# Minibinder mutations against a Nitrospirota MalT-like TPR region domain-containing protein

Target sequence: MLSWAKARFTDDATAAIQKGAAVVLESAGQAEDSIRLYIAAGDWDNAIRLICTQAPFLMTQGREGTISTWLSLLPPVLIDKTPWLLYWEGVLNLLINKKKSESCFEKALLCSLSRLRSLVGREAILLQEAISP

Starting binder: GKDKEYREAMKEIARELFLIALALLRASGSDSKEFERLFEEFLRNLENGNPKEAYKAFEELPELLKKIIRKRKQ

This is the structural model for those sequences.
């Protein structure tokens, strides 16, 4: 019990330091090192944002392998819930595995459409409640 | 209010959907004109405060894209 609690506290402090370093590195234009630290810290939102910001630039440099490496470090569940990550996975497989590429693009579109439909339905319910006697 | 927040969120997700679908159509060598028309109709209805009609324009999109992907495979 005590060693487990101590290990948890140490991991939280390490993640905070890693996130702080990632923020500084990003500000200094060291995006790739920053991404690594965001991932290590479990700061998925910032990791995803920065990966997606860098991906077009890396593609123009022919550095598809770097993007593929970053995606491999993310939890697969998170990729499946994130349309832009599914998009980049689709792009990376376009010339290698066309069936997988099209599946990734389709998943990204269906995910985005489902989220949009949910927002439209929510607004429609609010409108009905406002005008119902 | 919340109405404006929901509409802005819908616009943001719609731009996401548009860019991903356009990339798919270009990657497949498919004509994008029907998709662009549906997306413009979606935006027009959303700006006019007709979100149900906006969503209706987008309901056909998954099947349209599936058909385009299948034709490219053949």
């Amino acid at each position: 019990m005590l060693s487990w609690a101590k290990a948890r506290f140490t991991d939280d402090a390490t993640a905070a330091i890693q996130k702080g370093a990632a923020v500084v590195l990003e500000s200094a234009g060291q995006a790739e090192d920053s991404i690594r630290l965001y991932i290590a810290a479990g700061d998925w939102d910032n990791a995803i944002r920065l990966i997606c910001t860098q991906a077009p630039f890396l593609m123009t440099q022919g550095r598809e392998g770097t993007i593929s490496t970053w995606l491999s470090l993310l939890p697969p569940v998170l990729i499946d819930k994130t349309p832009w990550l599914l998009y980049w996975e689709g792009v990376l497989n376009l010339l290698i595995n066309k069936k997988k590429s099209e599946s990734c693009f389709e998943k990204a579109l269906l995910c985005s459409l489902s989220r949009l439909r949910s927002l439209v339905g929510r607004e429609a319910i609010l409108l009905q409640e406002a005008i119902s006697p | 209010g919340k109405d404006k927040e929901y509409r802005e969120a819908m616009k943001e997700i719609a731009r996401e959907l548009f860019l991903i679908a356009l990339a798919l159509l270009r990657a497949s060598g498919s004509d994008s004109k029907e998709f662009e028309r549906l997306f413009e109709e979606f935006l027009r209805n959303l700006e006019n405060g007709n979100p149900k009609e906006a969503y209706k324009a987008f309901e056909e999109l998954p099947e349209l894209l599936k058909k385009i992907i299948r034709k490219r495979k053949q």

Every structure and outcome here is a computer prediction, with no lab measurement behind it.

## Along the binder's first helix

Trial 1 changes I to L at position 20, where isoleucine rests against the target's P83, Y87, A108 and L109. Predicted binding strength is lower than for the working design, at this point the starting binder. The variant has no reliable placement on the target. Both side chains are equally large and hydrophobic, so the site probably prefers isoleucine's branching.

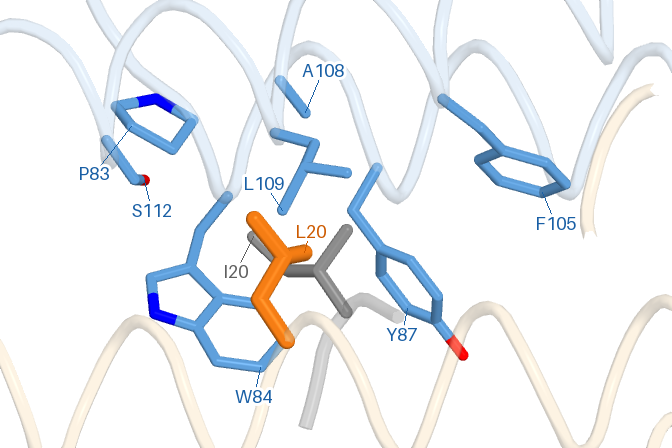
I to L at position 20 near target P83, Y87, A108 and L109, with the old side chain gray, the new one orange and target residues blue. Each close-up shows one of several predicted models, with close polar atoms joined by dashes; the text follows the consensus of the predictions, so the two can differ.

Trial 2 changes E to V at position 16. The glutamate touches target P83 and W84, hydrogen-bonds to W84 and S112, and forms a salt bridge with R115. Valine is predicted to impair binding severely, and the docking becomes uncertain. A short, nonpolar side chain can supply none of those polar bonds, which likely explains the loss.

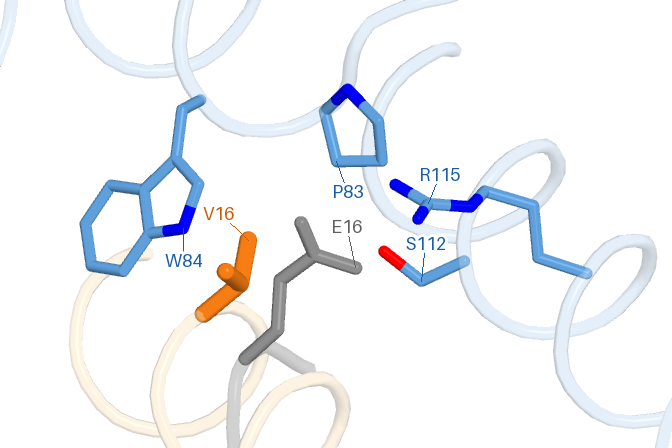
E to V at position 16, with target P83, W84, S112 and R115.

Trial 3 changes Y to M at position 6, which lies against target L119, R122 and L126. The modeled complex suggests essentially unchanged binding, and tyrosine stays. Methionine keeps R122 and L126 and trades L119 for E123, while binder D3 comes near the like-charged E123. An aromatic ring seems dispensable here.

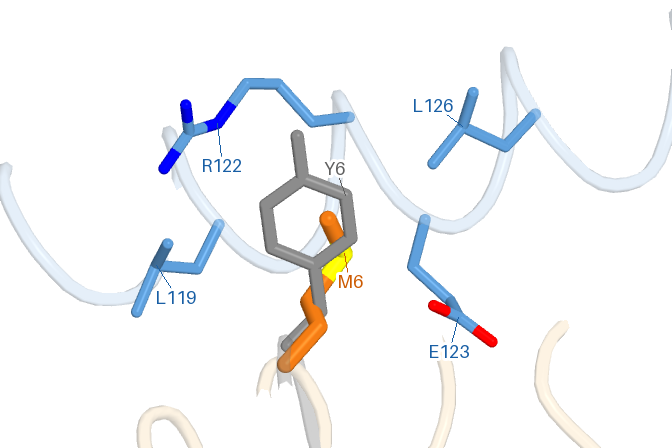
Y to M at position 6, with target L119, R122, E123 and L126.

Trial 4 changes L to T at position 17, where leucine contacts target L109, S112 and L113. The computed verdict is improved binding, and T17 enters the working design. Threonine hydrogen-bonds to target S112, with a backbone hydrogen bond as well, and touches L113 and L116. Binder A14 now reaches target L116 and binder E16 packs against S112, though binder R7 loses its salt bridge to E123. A small hydroxyl side chain plausibly suits the serine within this otherwise greasy stretch.

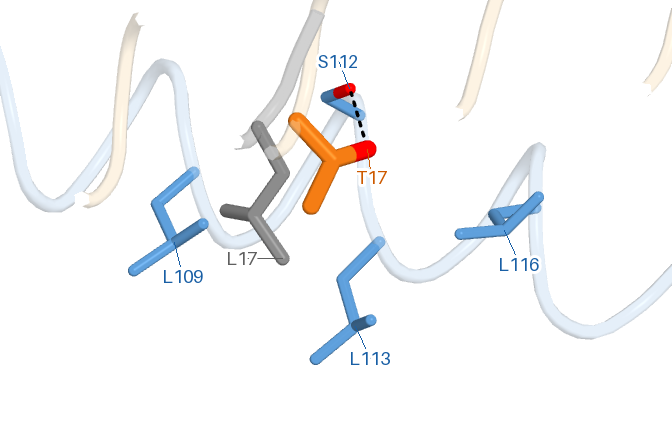
L to T at position 17, with target L109, S112, L113 and L116.

## The target's leucine-rich patch and its surroundings

Trial 5 changes F to H at position 58, in the binder's third helix, where phenylalanine covers target L113, L116 and V120. Predicted binding after the mutation is weaker. Histidine touches L116 and R117 but lets go of L113 and V120. Its smaller, more polar ring is probably a poorer partner for these aliphatic side chains.

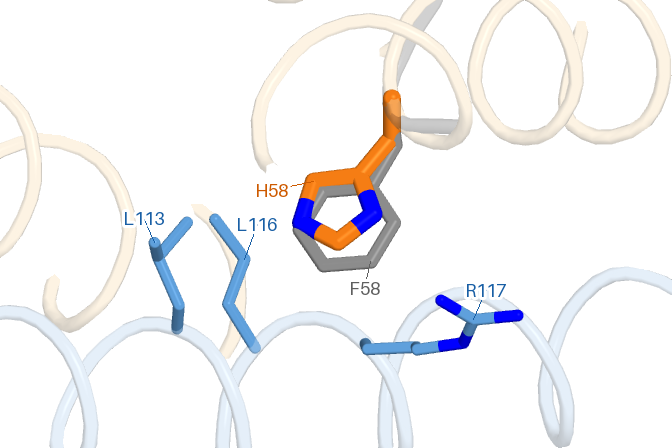
F to H at position 58, with target L113, L116 and R117 and the old binder overlaid on the new pose.

Trial 6 changes L to K at position 24, a first-helix residue touching target E102 and F105. By prediction, this makes the binder far inferior to the working design. No dependable pose emerges. Although lysine could in principle pair with E102, nonpolar contact with F105 appears to count for more.

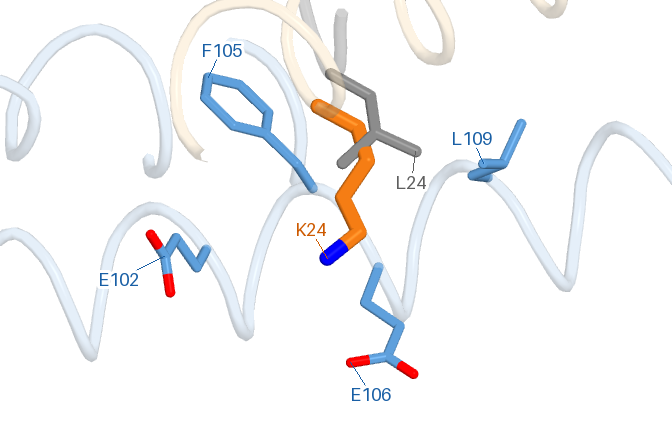
L to K at position 24, with target E102, F105, E106 and L109.

Trial 7 changes E to D at position 16. In the working design, glutamate contacts target P83, W84 and S112, with a hydrogen bond to S112 and a salt bridge to R115. Modeled binding strength falls below that of the working design. Aspartate touches and hydrogen-bonds to W84 alone. The charge is the same, so the shorter reach is the likely problem.

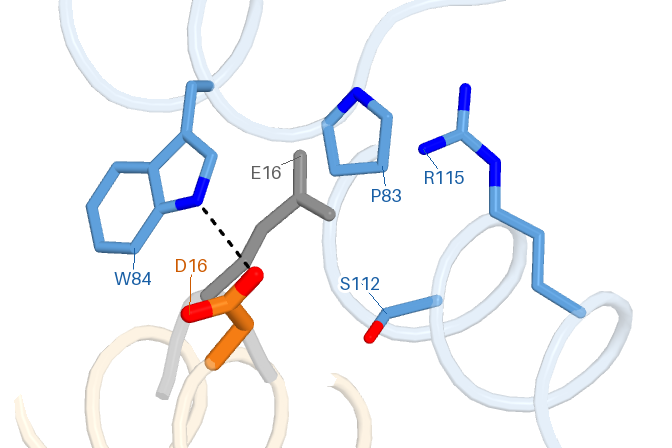
E to D at position 16, with target P83, W84, S112 and R115.

Trial 8 changes K to N at position 73, at the end of the third helix, where lysine only grazes target E106. The mutation has no appreciable effect on predicted binding and is not kept. Asparagine makes no lasting contact with the target, and there was apparently little to lose.

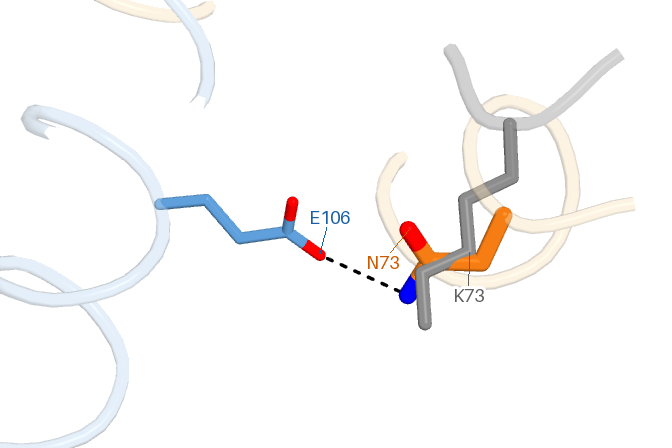
K to N at position 73, with target E106 and the old binder overlaid on the new pose.

## The first helix facing target W84, Y87 and L109

Trial 9 changes A to L at position 21, where alanine sits against target L109. The model suggests much looser binding and cannot place the binder with confidence. There is probably room for a methyl group here but not for leucine.

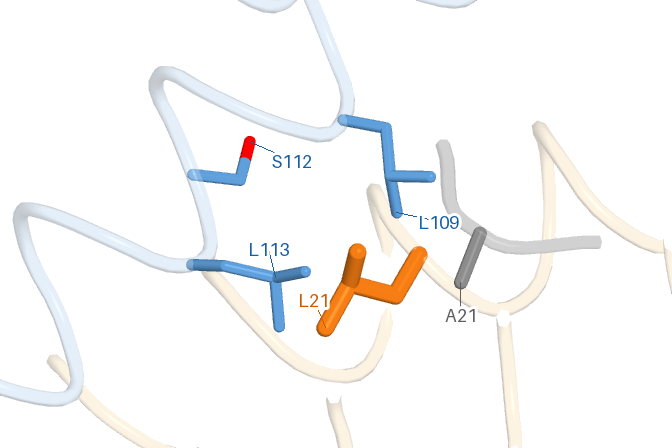
A to L at position 21, with target L109, S112 and L113.

Trial 10 changes E to R at position 16, reversing the charge of the residue that contacts target P83, W84, S112 and R115. The predicted verdict is reduced binding. Arginine retains only packing against W84. Binder I20 also picks up W84, while binder F58 loses V120. A positive charge near target R115 is likely unwelcome, and together with valine and aspartate, this suggests that both glutamate's length and its charge matter.

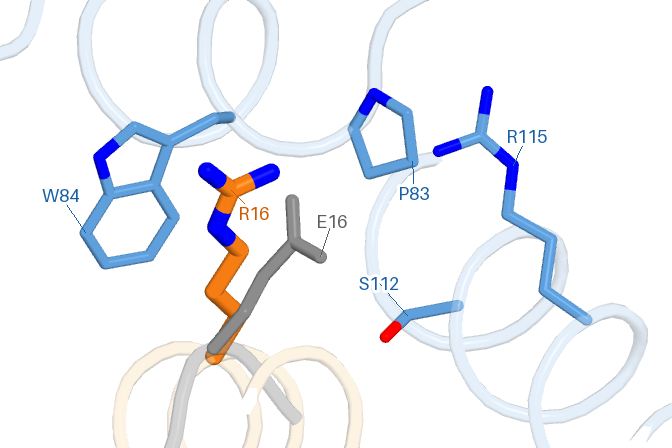
E to R at position 16, with target P83, W84, S112 and R115.

Trial 11 changes A to E at position 23, which nestles against target Y87 and F105. Binding after this mutation is expected to be far weaker, and the binder's position becomes uncertain. Glutamate presumably brings too much bulk and charge between the two aromatic rings.

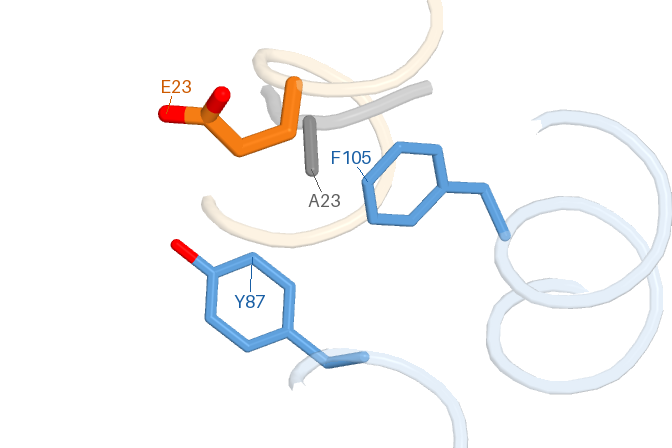
A to E at position 23, with target Y87 and F105.

Trial 12 changes A to S at position 23, a smaller alteration beside the same target Y87 and F105. The binder is predicted to be inferior to the working design. Serine keeps both contacts, binder R7 regains its salt bridge to E123, and binder F58 loses V120. Since even a small hydroxyl costs something, the site seems to favor a nonpolar side chain.

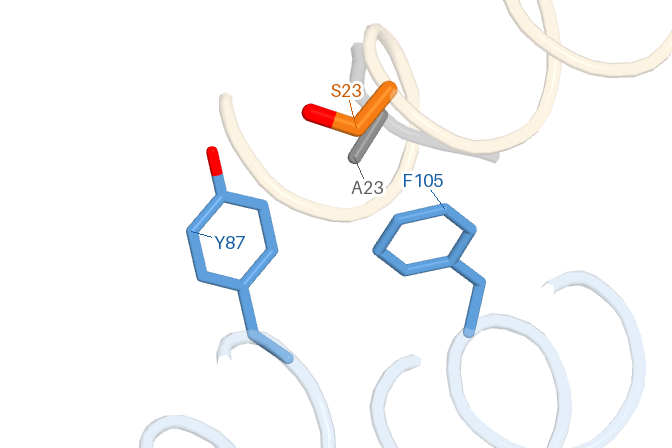
A to S at position 23, with target Y87 and F105.

## Across the first and third helices

Trial 13 changes P to F at position 51, near the start of the third helix. The proline has no persistent target contact in the working design. Computed binding strength is higher, and F51 is carried forward alongside T17. Phenylalanine has no persistent contact either, so the contacts do not explain the gain.

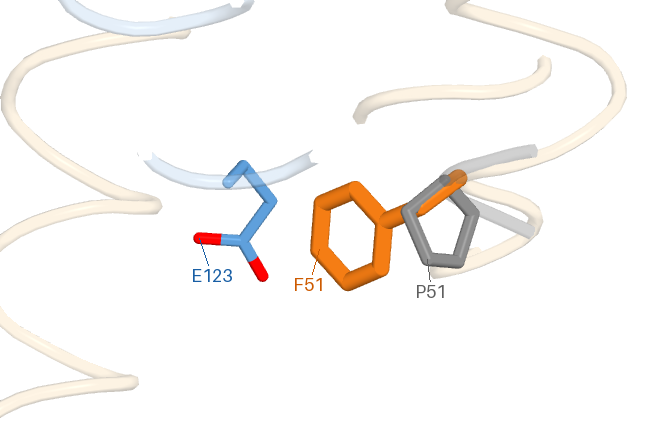
P to F at position 51, with target E123 and the old binder overlaid on the new pose.

Trial 14 changes L to Y at position 24, where leucine now touches target E102, F105 and E106. Tyrosine greatly improves predicted binding and joins the working design. It keeps all three contacts and adds L109. Binder S28 reaches target E102 and binder T17 packs against S112 in place of E16, although binder K66 approaches the like-charged R117. The broad ring plausibly covers F105 and L109, as lysine would struggle to do, while its hydroxyl tolerates the acidic neighbors.

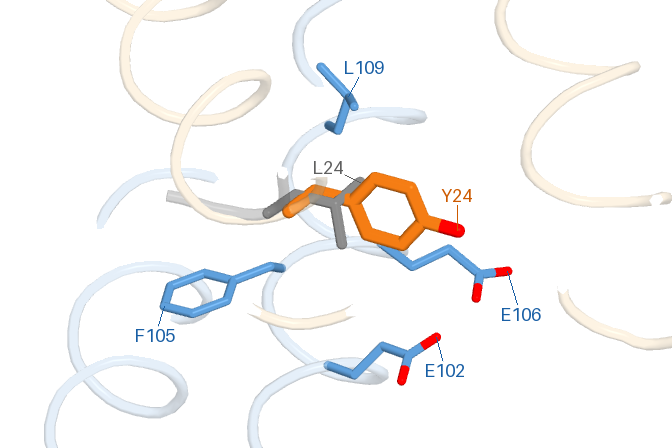
L to Y at position 24, with target E102, F105, E106 and L109.

Trial 15 again changes F to H at position 58, now with F51 and Y24 present and phenylalanine contacting target L113, L116, R117 and V120. The modeled complex suggests much looser binding. Histidine holds no stable target contact. Binder L19 loses Y87, and binder Y24 and S28 lose E102, though E16 gains a salt bridge to R115. These distant changes suggest that F58 helps seat the whole binder.

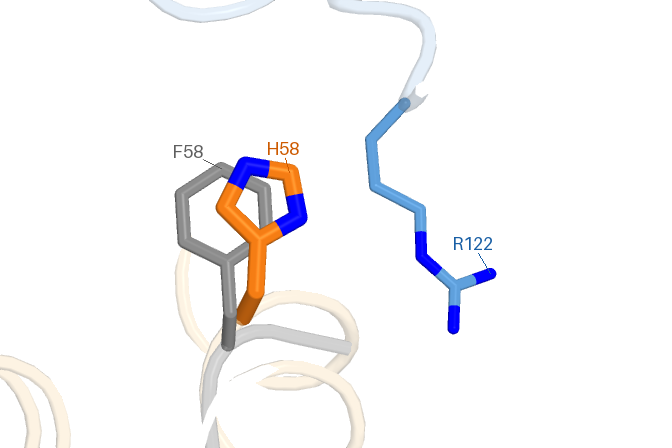
F to H at position 58, with target R122 and the old binder overlaid on the new pose.

Trial 16 changes A to V at position 14, where alanine meets target L116. The computed verdict is sharply reduced binding. Despite its greater size, valine only brushes L116. Binder T17 loses packing against S112, L19 loses Y87 and R7 loses its salt bridge to E123, while E16 gains P83 and a salt bridge to R115. The branched side chain probably nudges the helix out of a close fit.

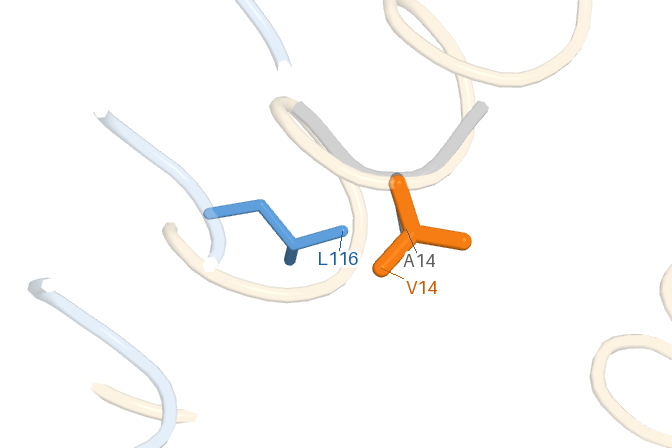
A to V at position 14, with target L116.

## What the target wants from a binder

The best design carries L to T at position 17, L to Y at position 24 and P to F at position 51. It is predicted to bind far better than the starting binder, with a confidently modeled interface.

Final binder: GKDKEYREAMKEIARETFLIALAYLRASGSDSKEFERLFEEFLRNLENGNFKEAYKAFEELPELLKKIIRKRKQ

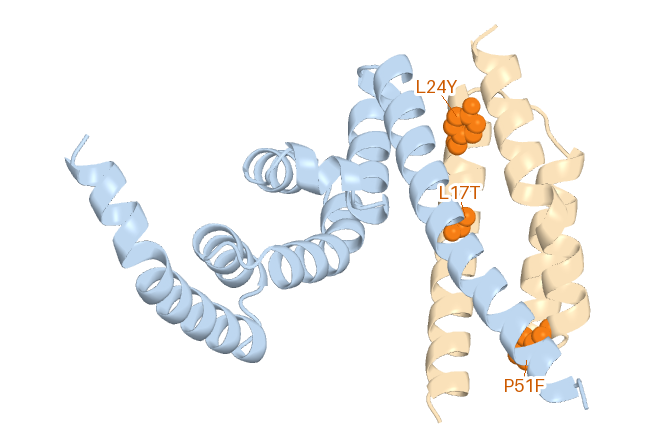
The final complex, with the target pale blue, the binder pale orange and the side chains that differ from the start as orange spheres.

The predictions favor close hydrophobic packing against the target's helices. Binder I20 fits against target Y87, A108 and L109, binder F58 covers L113, L116 and V120, and a large aromatic residue at binder position 24 spans F105 and L109. Phenylalanine is also favored over proline at binder position 51, for reasons that remain unclear.

Two polar binder residues are favored as well: threonine at position 17, hydrogen-bonded to target S112, and glutamate at position 16, hydrogen-bonded to target W84. The salt bridge from E16 to target R115 is absent from the final model and present in two much poorer variants, so it is no guide to quality on its own. Binder positions 6 and 73 each tolerate the one substitution tried.

The predictions argue for keeping alanine at binder positions 14, 21 and 23, where larger side chains all fare worse. They also argue against leucine at position 20, lysine at 24, histidine at 58, and valine, aspartate or arginine at 16.